User: Which surface does this nanobody cover on its target, a carrier domain-containing protein from Enterobacterales?

Target: MENNMMPGSALSSDLQLIRGELYAMLAYRLGRKKADIAGRLNLAADLYVDSLDWVEIEIGVAETFGVELKENDVASMQTVDDLLRFLVEALDAQRFNGK

Starting nanobody: QVQLQESGGGLVQPGGSLRLSCAASGTDFSLNVTGWYRQAPGKERELVASIARNGGTDYAESVEGRFTISRDNVKNTLYLQMNSLKPEDTAMYYCRDVSVESWGQGTQVTVSS

Backbone model:
């Protein structure tokens, strides 16, 4: 069974919550409207995120979600959906540790 | 064990107001992204409003300007102030905290003349 059958179900309602706050944070930090943020967008090529913007995003993610982005995590991210997937996994791991 | 308890629903006329409350034990709402969802009969649950750790808020387009999410960190309570209620707001309302696996029972809001 693929690992996404129940974590996606358990987190699917929380996915809306996480996505909404992520898009709002990105829009604020990048000077865009929330409606202009979409998961398929490439952070560098479509949203023009540079190294200074990444500092803002790292701060925003920590303040919004309580999740730390590390250099290795950032290096592997290309799209907004990559960042969303990382957040979902990090928050889910925090939930498991509470058990 | 963490549990979420919603309250404050009821029957109101169009244009009316309600304030929903959500209490929890075993989690601290101030440390997490939290929010309110609703589910009307025959529809999927949909996110209505959220509040992040830092207090940043976000709203569904259908409720923006009418609903206000807030959090009382002293009481560890999440609120949803609902103004200018419409029949399409009729639903079971649920609070959420991303650190909590289980759902509460919800609180029914019915907007009817």
């Amino acid at each position: 069974m693929e690992n996404n059958m129940m974590p996606g179900s358990a987190l699917s309602s929380d996915l809306q919550l996480i996505r909404g706050e992520l898009y709002a944070m990105l829009a604020y930090r990048l000077g865009r409207k929330k409606a202009d943020i979409a998961g398929r967008l490439n952070l560098a090529a479509d949203l023009y995120v540079d190294s200074l913007d990444w500092v803002e995003i790292e701060i925003g993610v920590a303040e919004t979600f309580g999740v730390e982005l590390k250099e290795n995590d950032v290096a592997s991210m290309q799209t907004v959906d990559d960042l969303l997937r990382f957040l979902v996994e990090a928050l889910d791991a925090q939930r498991f540790n509470g058990k | 064990q963490v549990q979420l308890q919603e309250s404050g629903g009821g029957l109101v006329q169009p244009g009316g107001s309600l304030r929903l409350s959500c209490a929890a034990s075993g989690t601290d709402f101030s440390l997490n992204v939290t929010g309110w969802y609703r589910q009307a009969p025959g529809k999927e649950r949909e996110l209505v409003a959220s509040i992040a750790r830092n207090g940043g808020t976000d709203y569904a387009e259908s409720v923006e300007g009418r609903f206000t999410i807030s959090r009382d960190n002293v009481k560890n309570t999440l609120y949803l102030q609902m103004n200018s209620l419409k029949p399409e707001d009729t639903a079971m309302y649920y609070c959420r905290d991303v650190s909590v696996e289980s759902w509460g029972q919800g609180t029914q809001v019915t907007v009817s003349s």

Advisor: It covers a mostly helical face, where the target's hydrophobic Leu17 and Phe65 lie among charged Asp14, Glu21, Lys34 and Arg95. The binder's CDR2 pairs backbone to backbone with target Glu63 and Thr64, CDR3 reaches Asp14 and Arg95, and the framework rests against Ser13, Gln16 and Leu17. Numbering is sequential along each chain, without an antibody scheme. All structures and binding outcomes here are computational estimates, not measurements.

User: Taking this as the template, the best design so far, what does p.Gly35Pro + p.Arg53Leu do?

Advisor: It is expected to reduce affinity greatly, and no reliable complex emerges. In the template, binder Arg53 lies against target Thr64, Phe65 and Gly66. Leucine may fit there poorly, or proline may distort the strand at 35; the effects cannot be separated.

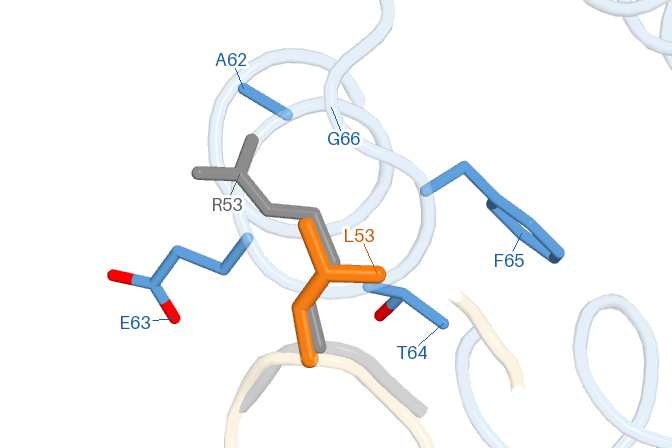
The swap p.Arg53Leu is shown beside target Ala62 to Gly66, with the old side chain gray, the new one orange and target residues blue. Throughout, dashed lines are the polar contacts of just the one model drawn; the text follows the consensus of the predictions, so the two can differ.

User: And p.Thr34Tyr + p.Arg53Ser + p.Gly56Tyr?

Advisor: Predicted affinity is far lower, with the binder's placement uncertain. Binder Thr34 and Gly56 only graze target Leu17 and Glu21, respectively. Tyrosines might crowd these positions, while serine offers less packing surface than arginine.

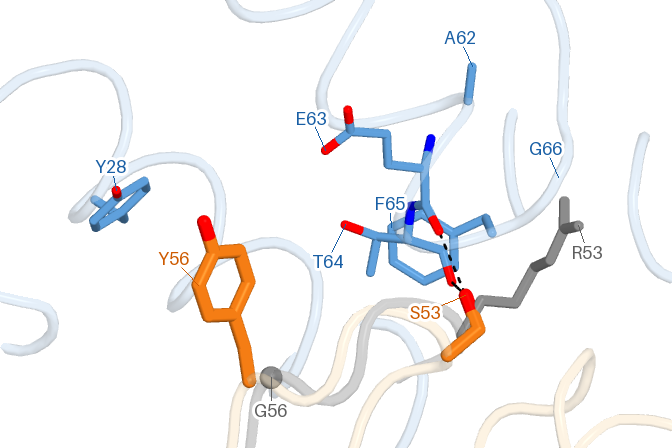
The swaps p.Arg53Ser + p.Gly56Tyr appear with target Tyr28 and Ala62 to Gly66.

User: What about p.Asn54Asp + p.Ser99Ala?

Advisor: Predicted affinity is about the same, so the template stays. Binder Asp54 keeps the backbone hydrogen bond to target Glu63, despite bringing like charges together. Position 99, in CDR3, just brushes target Arg95 either way.

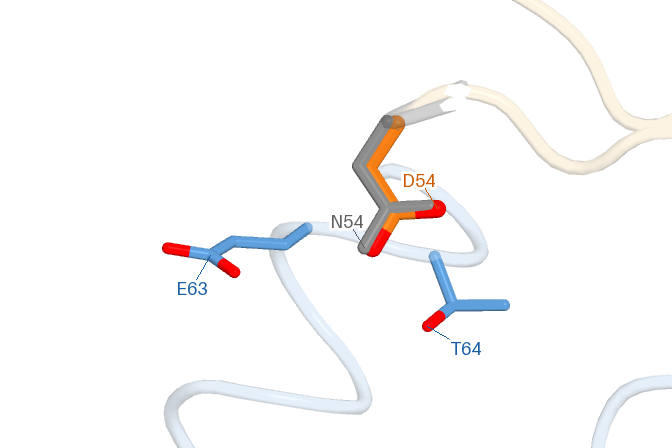
The swap p.Asn54Asp is drawn beside target Glu63 and Thr64.

User: How does p.Val100Leu fare?

Advisor: It is a comparable predicted binder and is not kept. Binder Val100 hardly reaches the target; Leu100 makes a backbone hydrogen bond to target Arg95, but binder Trp103 leaves target Ser13, perhaps offsetting it.

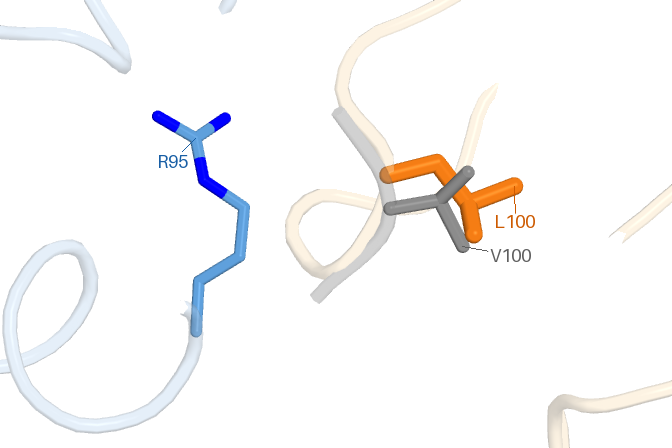
The swap p.Val100Leu is shown with target Arg95.

User: What happens with p.Asp58Leu?

Advisor: This CDR2 swap is expected to enhance affinity, and the design becomes the template. Binder Asp58 touches target Ala24 and forms a salt bridge with Lys34. Leucine gives up the bridge and lies against target Glu21 and Ala24, while binder Val33 loses contact with that glutamate. Covering the helix with a nonpolar group may be worth more than an exposed ion pair.

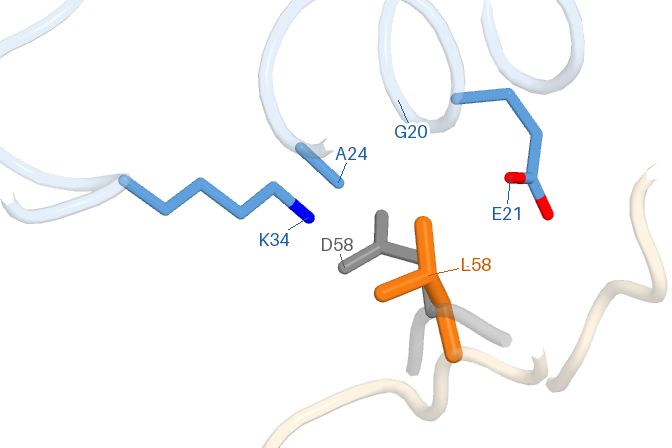
The swap p.Asp58Leu appears among target Gly20, Glu21, Ala24 and Lys34.

User: And p.Ile51Leu + p.Gly56His?

Advisor: Predicted affinity is higher, and both swaps carry forward. Binder His56 hydrogen-bonds to target Glu21, which glycine scarcely reaches, while position 51 stays marginal. Binder Ala52 and Leu58 gain packing against target Glu21 and Gly20, respectively, and binder Arg53 bonds to the target's Ala62 backbone. Histidine offers a plausible explanation, but neither swap is tested alone.

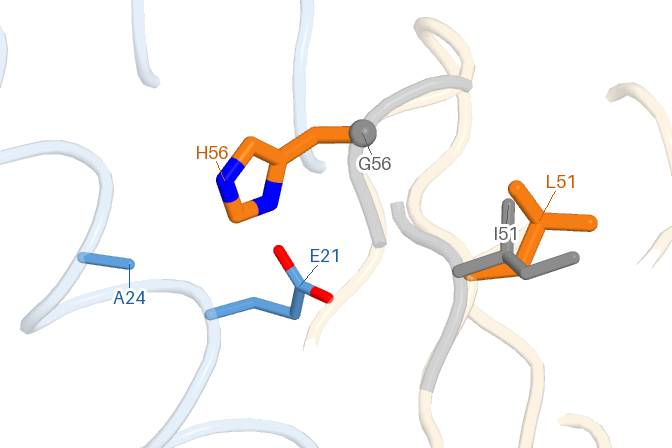
The swaps p.Ile51Leu + p.Gly56His are shown with target Glu21 and Ala24.

User: What does p.Val33Phe + p.Arg96Tyr + p.Glu101Arg give?

Advisor: A much poorer predicted binder, without a dependable docking arrangement. The swaps remove the salt bridges from binder Arg96 to target Asp14 and from binder Glu101 to target Lys99. Phenylalanine may also be too large where binder Val33 meets target Leu17 and Phe65.

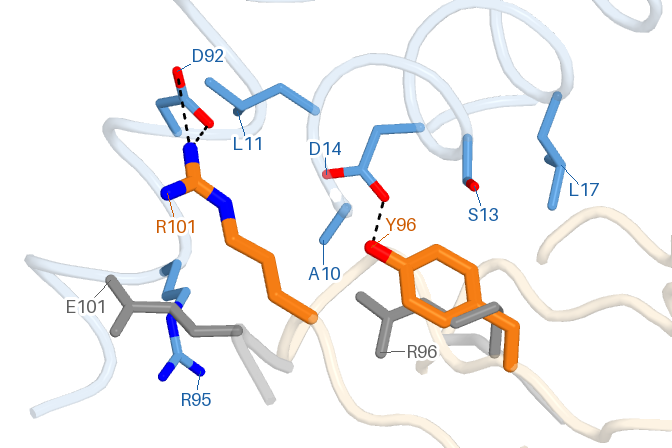
The swaps p.Arg96Tyr + p.Glu101Arg appear near target Ala10, Asp14 and Arg95.

User: How about p.Leu58Asn + p.Ser99Phe?

Advisor: This design is expected to be a far weaker binder. Binder Asn58 hydrogen-bonds to target Lys34 but loses leucine's packing against Gly20 and Glu21. The bonds from binder His56 to target Glu21 and binder Arg53 to target Ala62 also disappear. Binder Phe99 gains contact with target Arg95, so a loosened CDR2 seems the likelier cause, though the pair leaves that open.

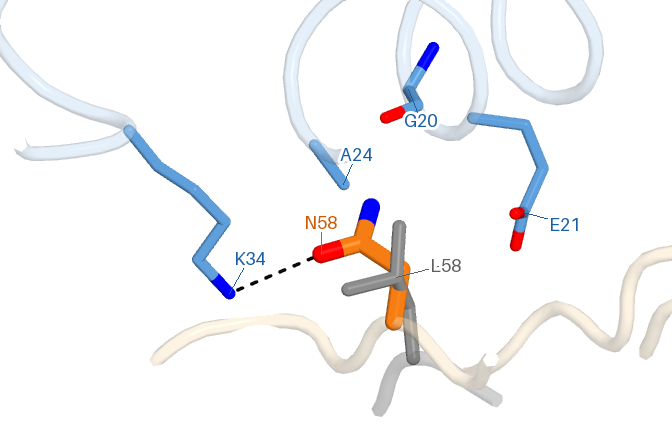
The swap p.Leu58Asn is drawn with target Gly20, Glu21, Ala24 and Lys34.

User: What about p.Asn32Lys?

Advisor: Predicted affinity is lower. Neither side chain at this CDR1 position touches the target consistently, so contacts do not explain the drop.

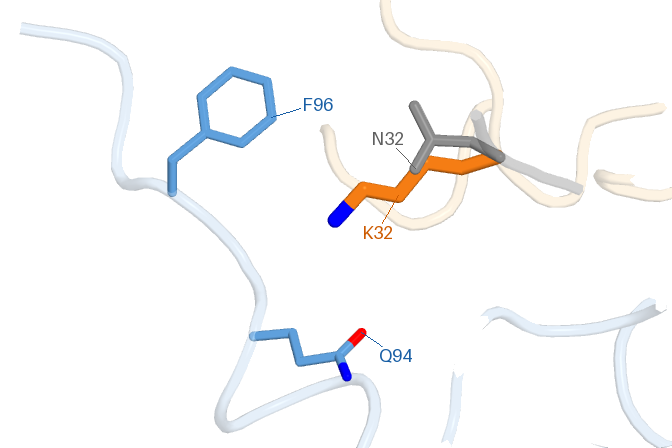
The swap p.Asn32Lys is shown with target Gln94 and Phe96.

User: And p.Asn32Lys + p.Ser99Met?

Advisor: The pair is expected to reduce affinity. Binder Lys32 only skims target Gln94. Unlike serine, binder Met99 nestles against target Leu11, Leu91, Asp92 and Arg95, with backbone hydrogen bonds to Asp14 and Arg95. However, framework Tyr37 and Leu47 lose hydrogen bonds to target Leu17 and Gln16, respectively, which may offset that gain.

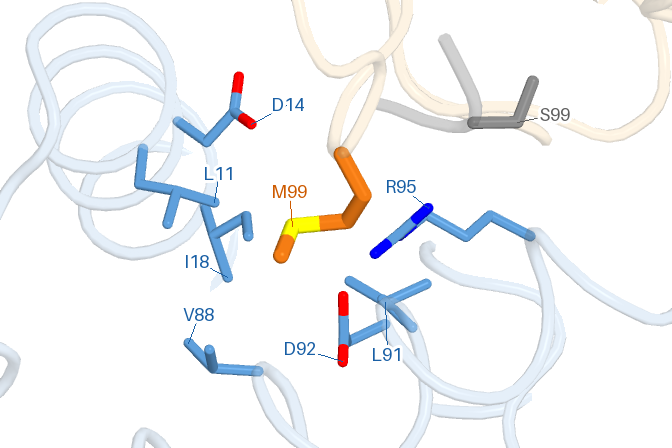
The swap p.Ser99Met appears near target Leu11, Asp14, Leu91 and Arg95, with the old binder laid onto the new pose.

User: How does p.Thr34Gly + p.Ser50Thr + p.Arg96Ala compare?

Advisor: It is a far poorer predicted binder, and its position cannot be trusted. Alanine cannot keep binder Arg96's salt bridge to target Asp14. Threonine's extra methyl might disturb binder Ser50's hydrogen bond to target Glu21, and glycine might loosen the strand at 34.

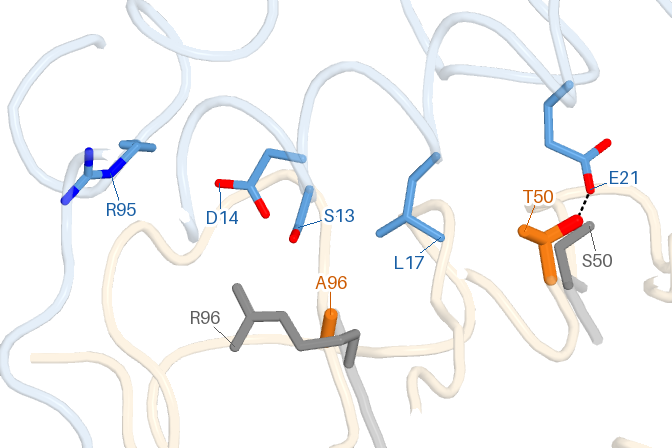
The swaps p.Ser50Thr + p.Arg96Ala are drawn with target Asp14, Leu17 and Glu21.

User: What does p.Ser99Met do alone?

Advisor: Predicted affinity is essentially unchanged, and the template stands. Methionine extends to target Leu91, Gln94 and Arg95, and binder Arg96 no longer sits near the like-charged Arg95, yet neither change yields a clear benefit. This suggests that Lys32 is the liability when paired with Met99.

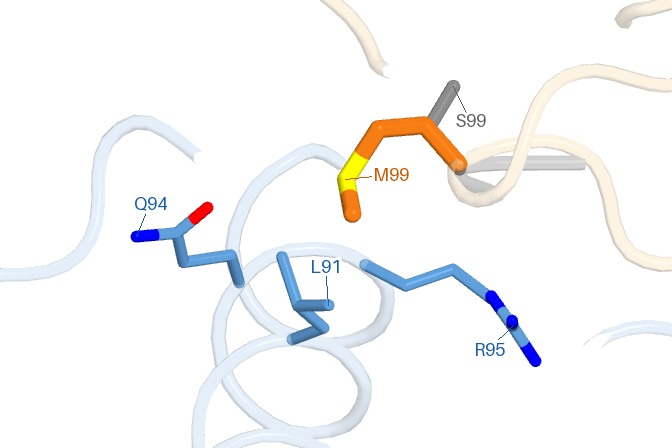
The swap p.Ser99Met is shown beside target Leu91, Gln94 and Arg95.

User: And p.Glu101Ser?

Advisor: Affinity is expected to stay similar, and the swap is not kept. Serine loses binder Glu101's contact with target Ala10 and its salt bridge to Lys99, but still touches Arg95. That bridge therefore appears dispensable.

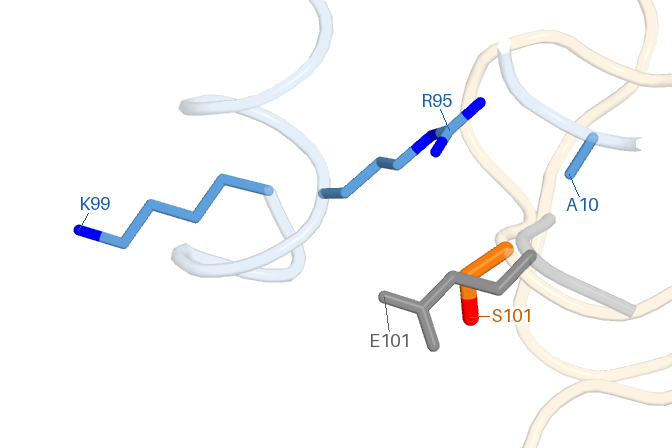
The swap p.Glu101Ser appears with target Ala10, Arg95 and Lys99.

User: What about p.Asp28Thr + p.Asp97Ile + p.Ser99Met?

Advisor: This design is expected to be a stronger binder and becomes the template. Where serine only brushes target Arg95, binder Met99 lies against target Met6, Val88, Leu91, Asp92 and Arg95, its backbone bonding to Asp14 and Arg95. Flexible, nonpolar methionine plausibly suits this partly hydrophobic patch. Elsewhere, binder Tyr37 trades packing against target Gln16 for Ser13.

Binder Thr28 and Ile97 make no lasting target contact. Since methionine alone changes little, replacing one or both aspartates may help indirectly, through loop shape or less repulsion from the target's acidic residues.

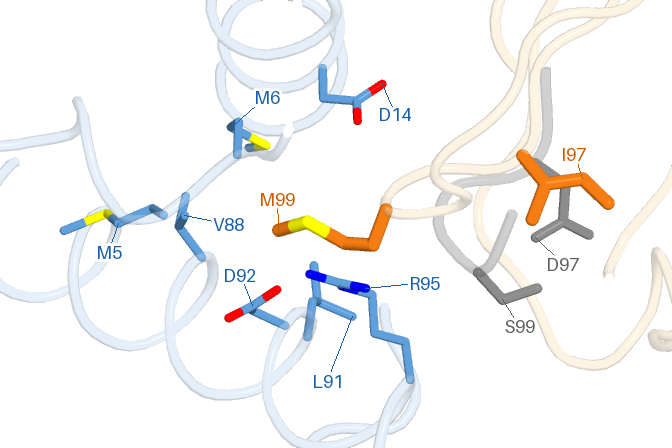
The swaps p.Asp97Ile + p.Ser99Met appear with target Met6, Asp14, Val88, Leu91 and Arg95, with the old binder laid onto the new pose.

User: What happens with p.Gly35Leu + p.Ser50Arg + p.Asn54Gln?

Advisor: Predicted affinity is much lower, and no convincing complex forms. Binder Ser50 fits against target Leu17 and Glu21, with binder Gly35 near that leucine, so large replacements may clash with the helix. Binder Asn54 bonds through its backbone, which glutamine could in principle preserve.

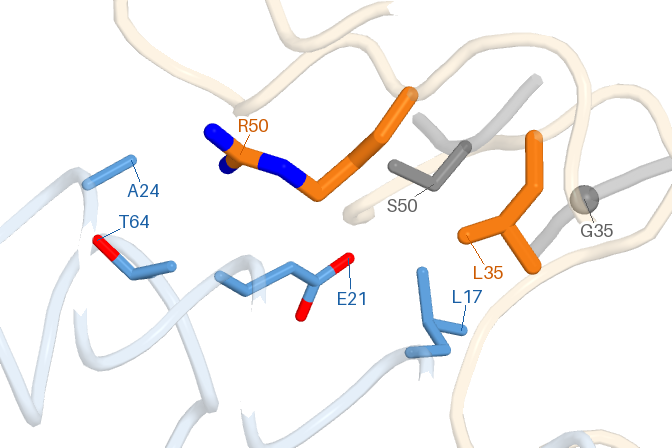
The swaps p.Gly35Leu + p.Ser50Arg are shown with target Leu17, Glu21, Ala24 and Thr64.

User: And p.Thr34Ile + p.Leu51Tyr?

Advisor: It is a similar predicted binder, leaving the template in place. Positions 34 and 51 still only graze target Leu17 and Glu21, probably because their side chains point away from the interface. Binder Met99 loses target Met6 without evident cost.

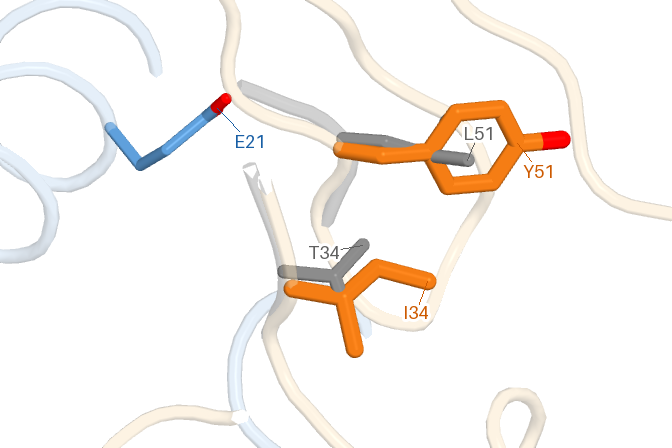
The swaps p.Thr34Ile + p.Leu51Tyr are drawn with target Glu21.

User: How does p.Gly35Val + p.Arg53Ser + p.Leu58Tyr fare?

Advisor: It is expected to reduce affinity sharply, with the binding mode unresolved. Tyrosine may be too bulky where binder Leu58 covers target Gly20, Glu21 and Ala24. Valine may crowd target Leu17, and serine may lose binder Arg53's packing against target Gly66. No single swap can be blamed.

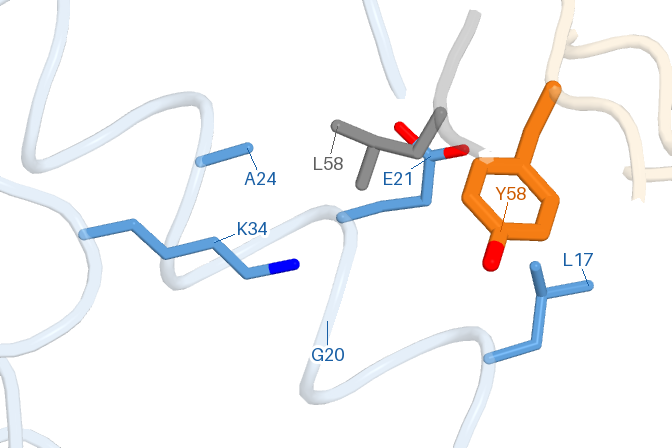
The swap p.Leu58Tyr appears among target Gly20, Glu21, Ala24 and Lys34.

User: Which design is best overall, and what does this target want?

Advisor: The best carries p.Asp28Thr + p.Ile51Leu + p.Gly56His + p.Asp58Leu + p.Asp97Ile + p.Ser99Met. Its predicted affinity is far higher than the starting nanobody's, and its interface is modelled with confidence.

Final nanobody: QVQLQESGGGLVQPGGSLRLSCAASGTTFSLNVTGWYRQAPGKERELVASLARNGHTLYAESVEGRFTISRDNVKNTLYLQMNSLKPEDTAMYYCRIVMVESWGQGTQVTVSS

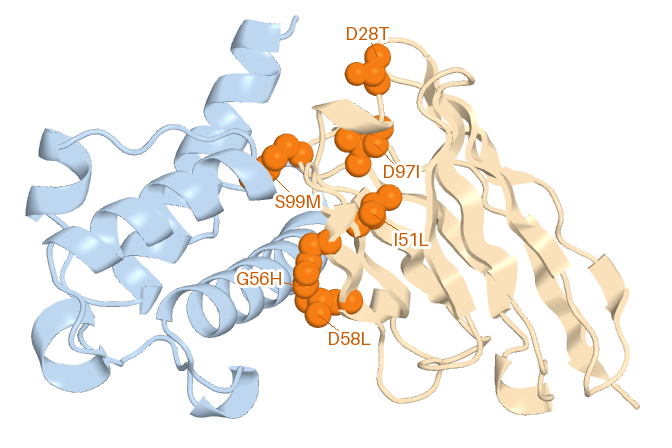
The whole final complex shows the target in pale blue and the binder in pale orange, with side chains that differ from the start as orange spheres.

The predictions favor nonpolar cover along the target helix bearing Leu17 and Ala24, supplied by binder Tyr37, Leu47, Val98 and Leu58. They also favor partners for that helix's acids: binder Ser50 and His56 for target Glu21, and binder Arg96 for target Asp14. Binder Arg53 and Asn54 pair with the target backbone, and binder Val33 covers target Phe65. Binder Met99 reaches the patch around target Val88 and Leu91, though a predicted gain appears only alongside binder Thr28 and Ile97.

The predictions disfavor lysine at binder position 32 and short polar side chains at 58. They also caution against enlarging binder Val33, Gly35 or Ser50 and against replacing Arg53 or Arg96, although that evidence comes entirely from combined swaps.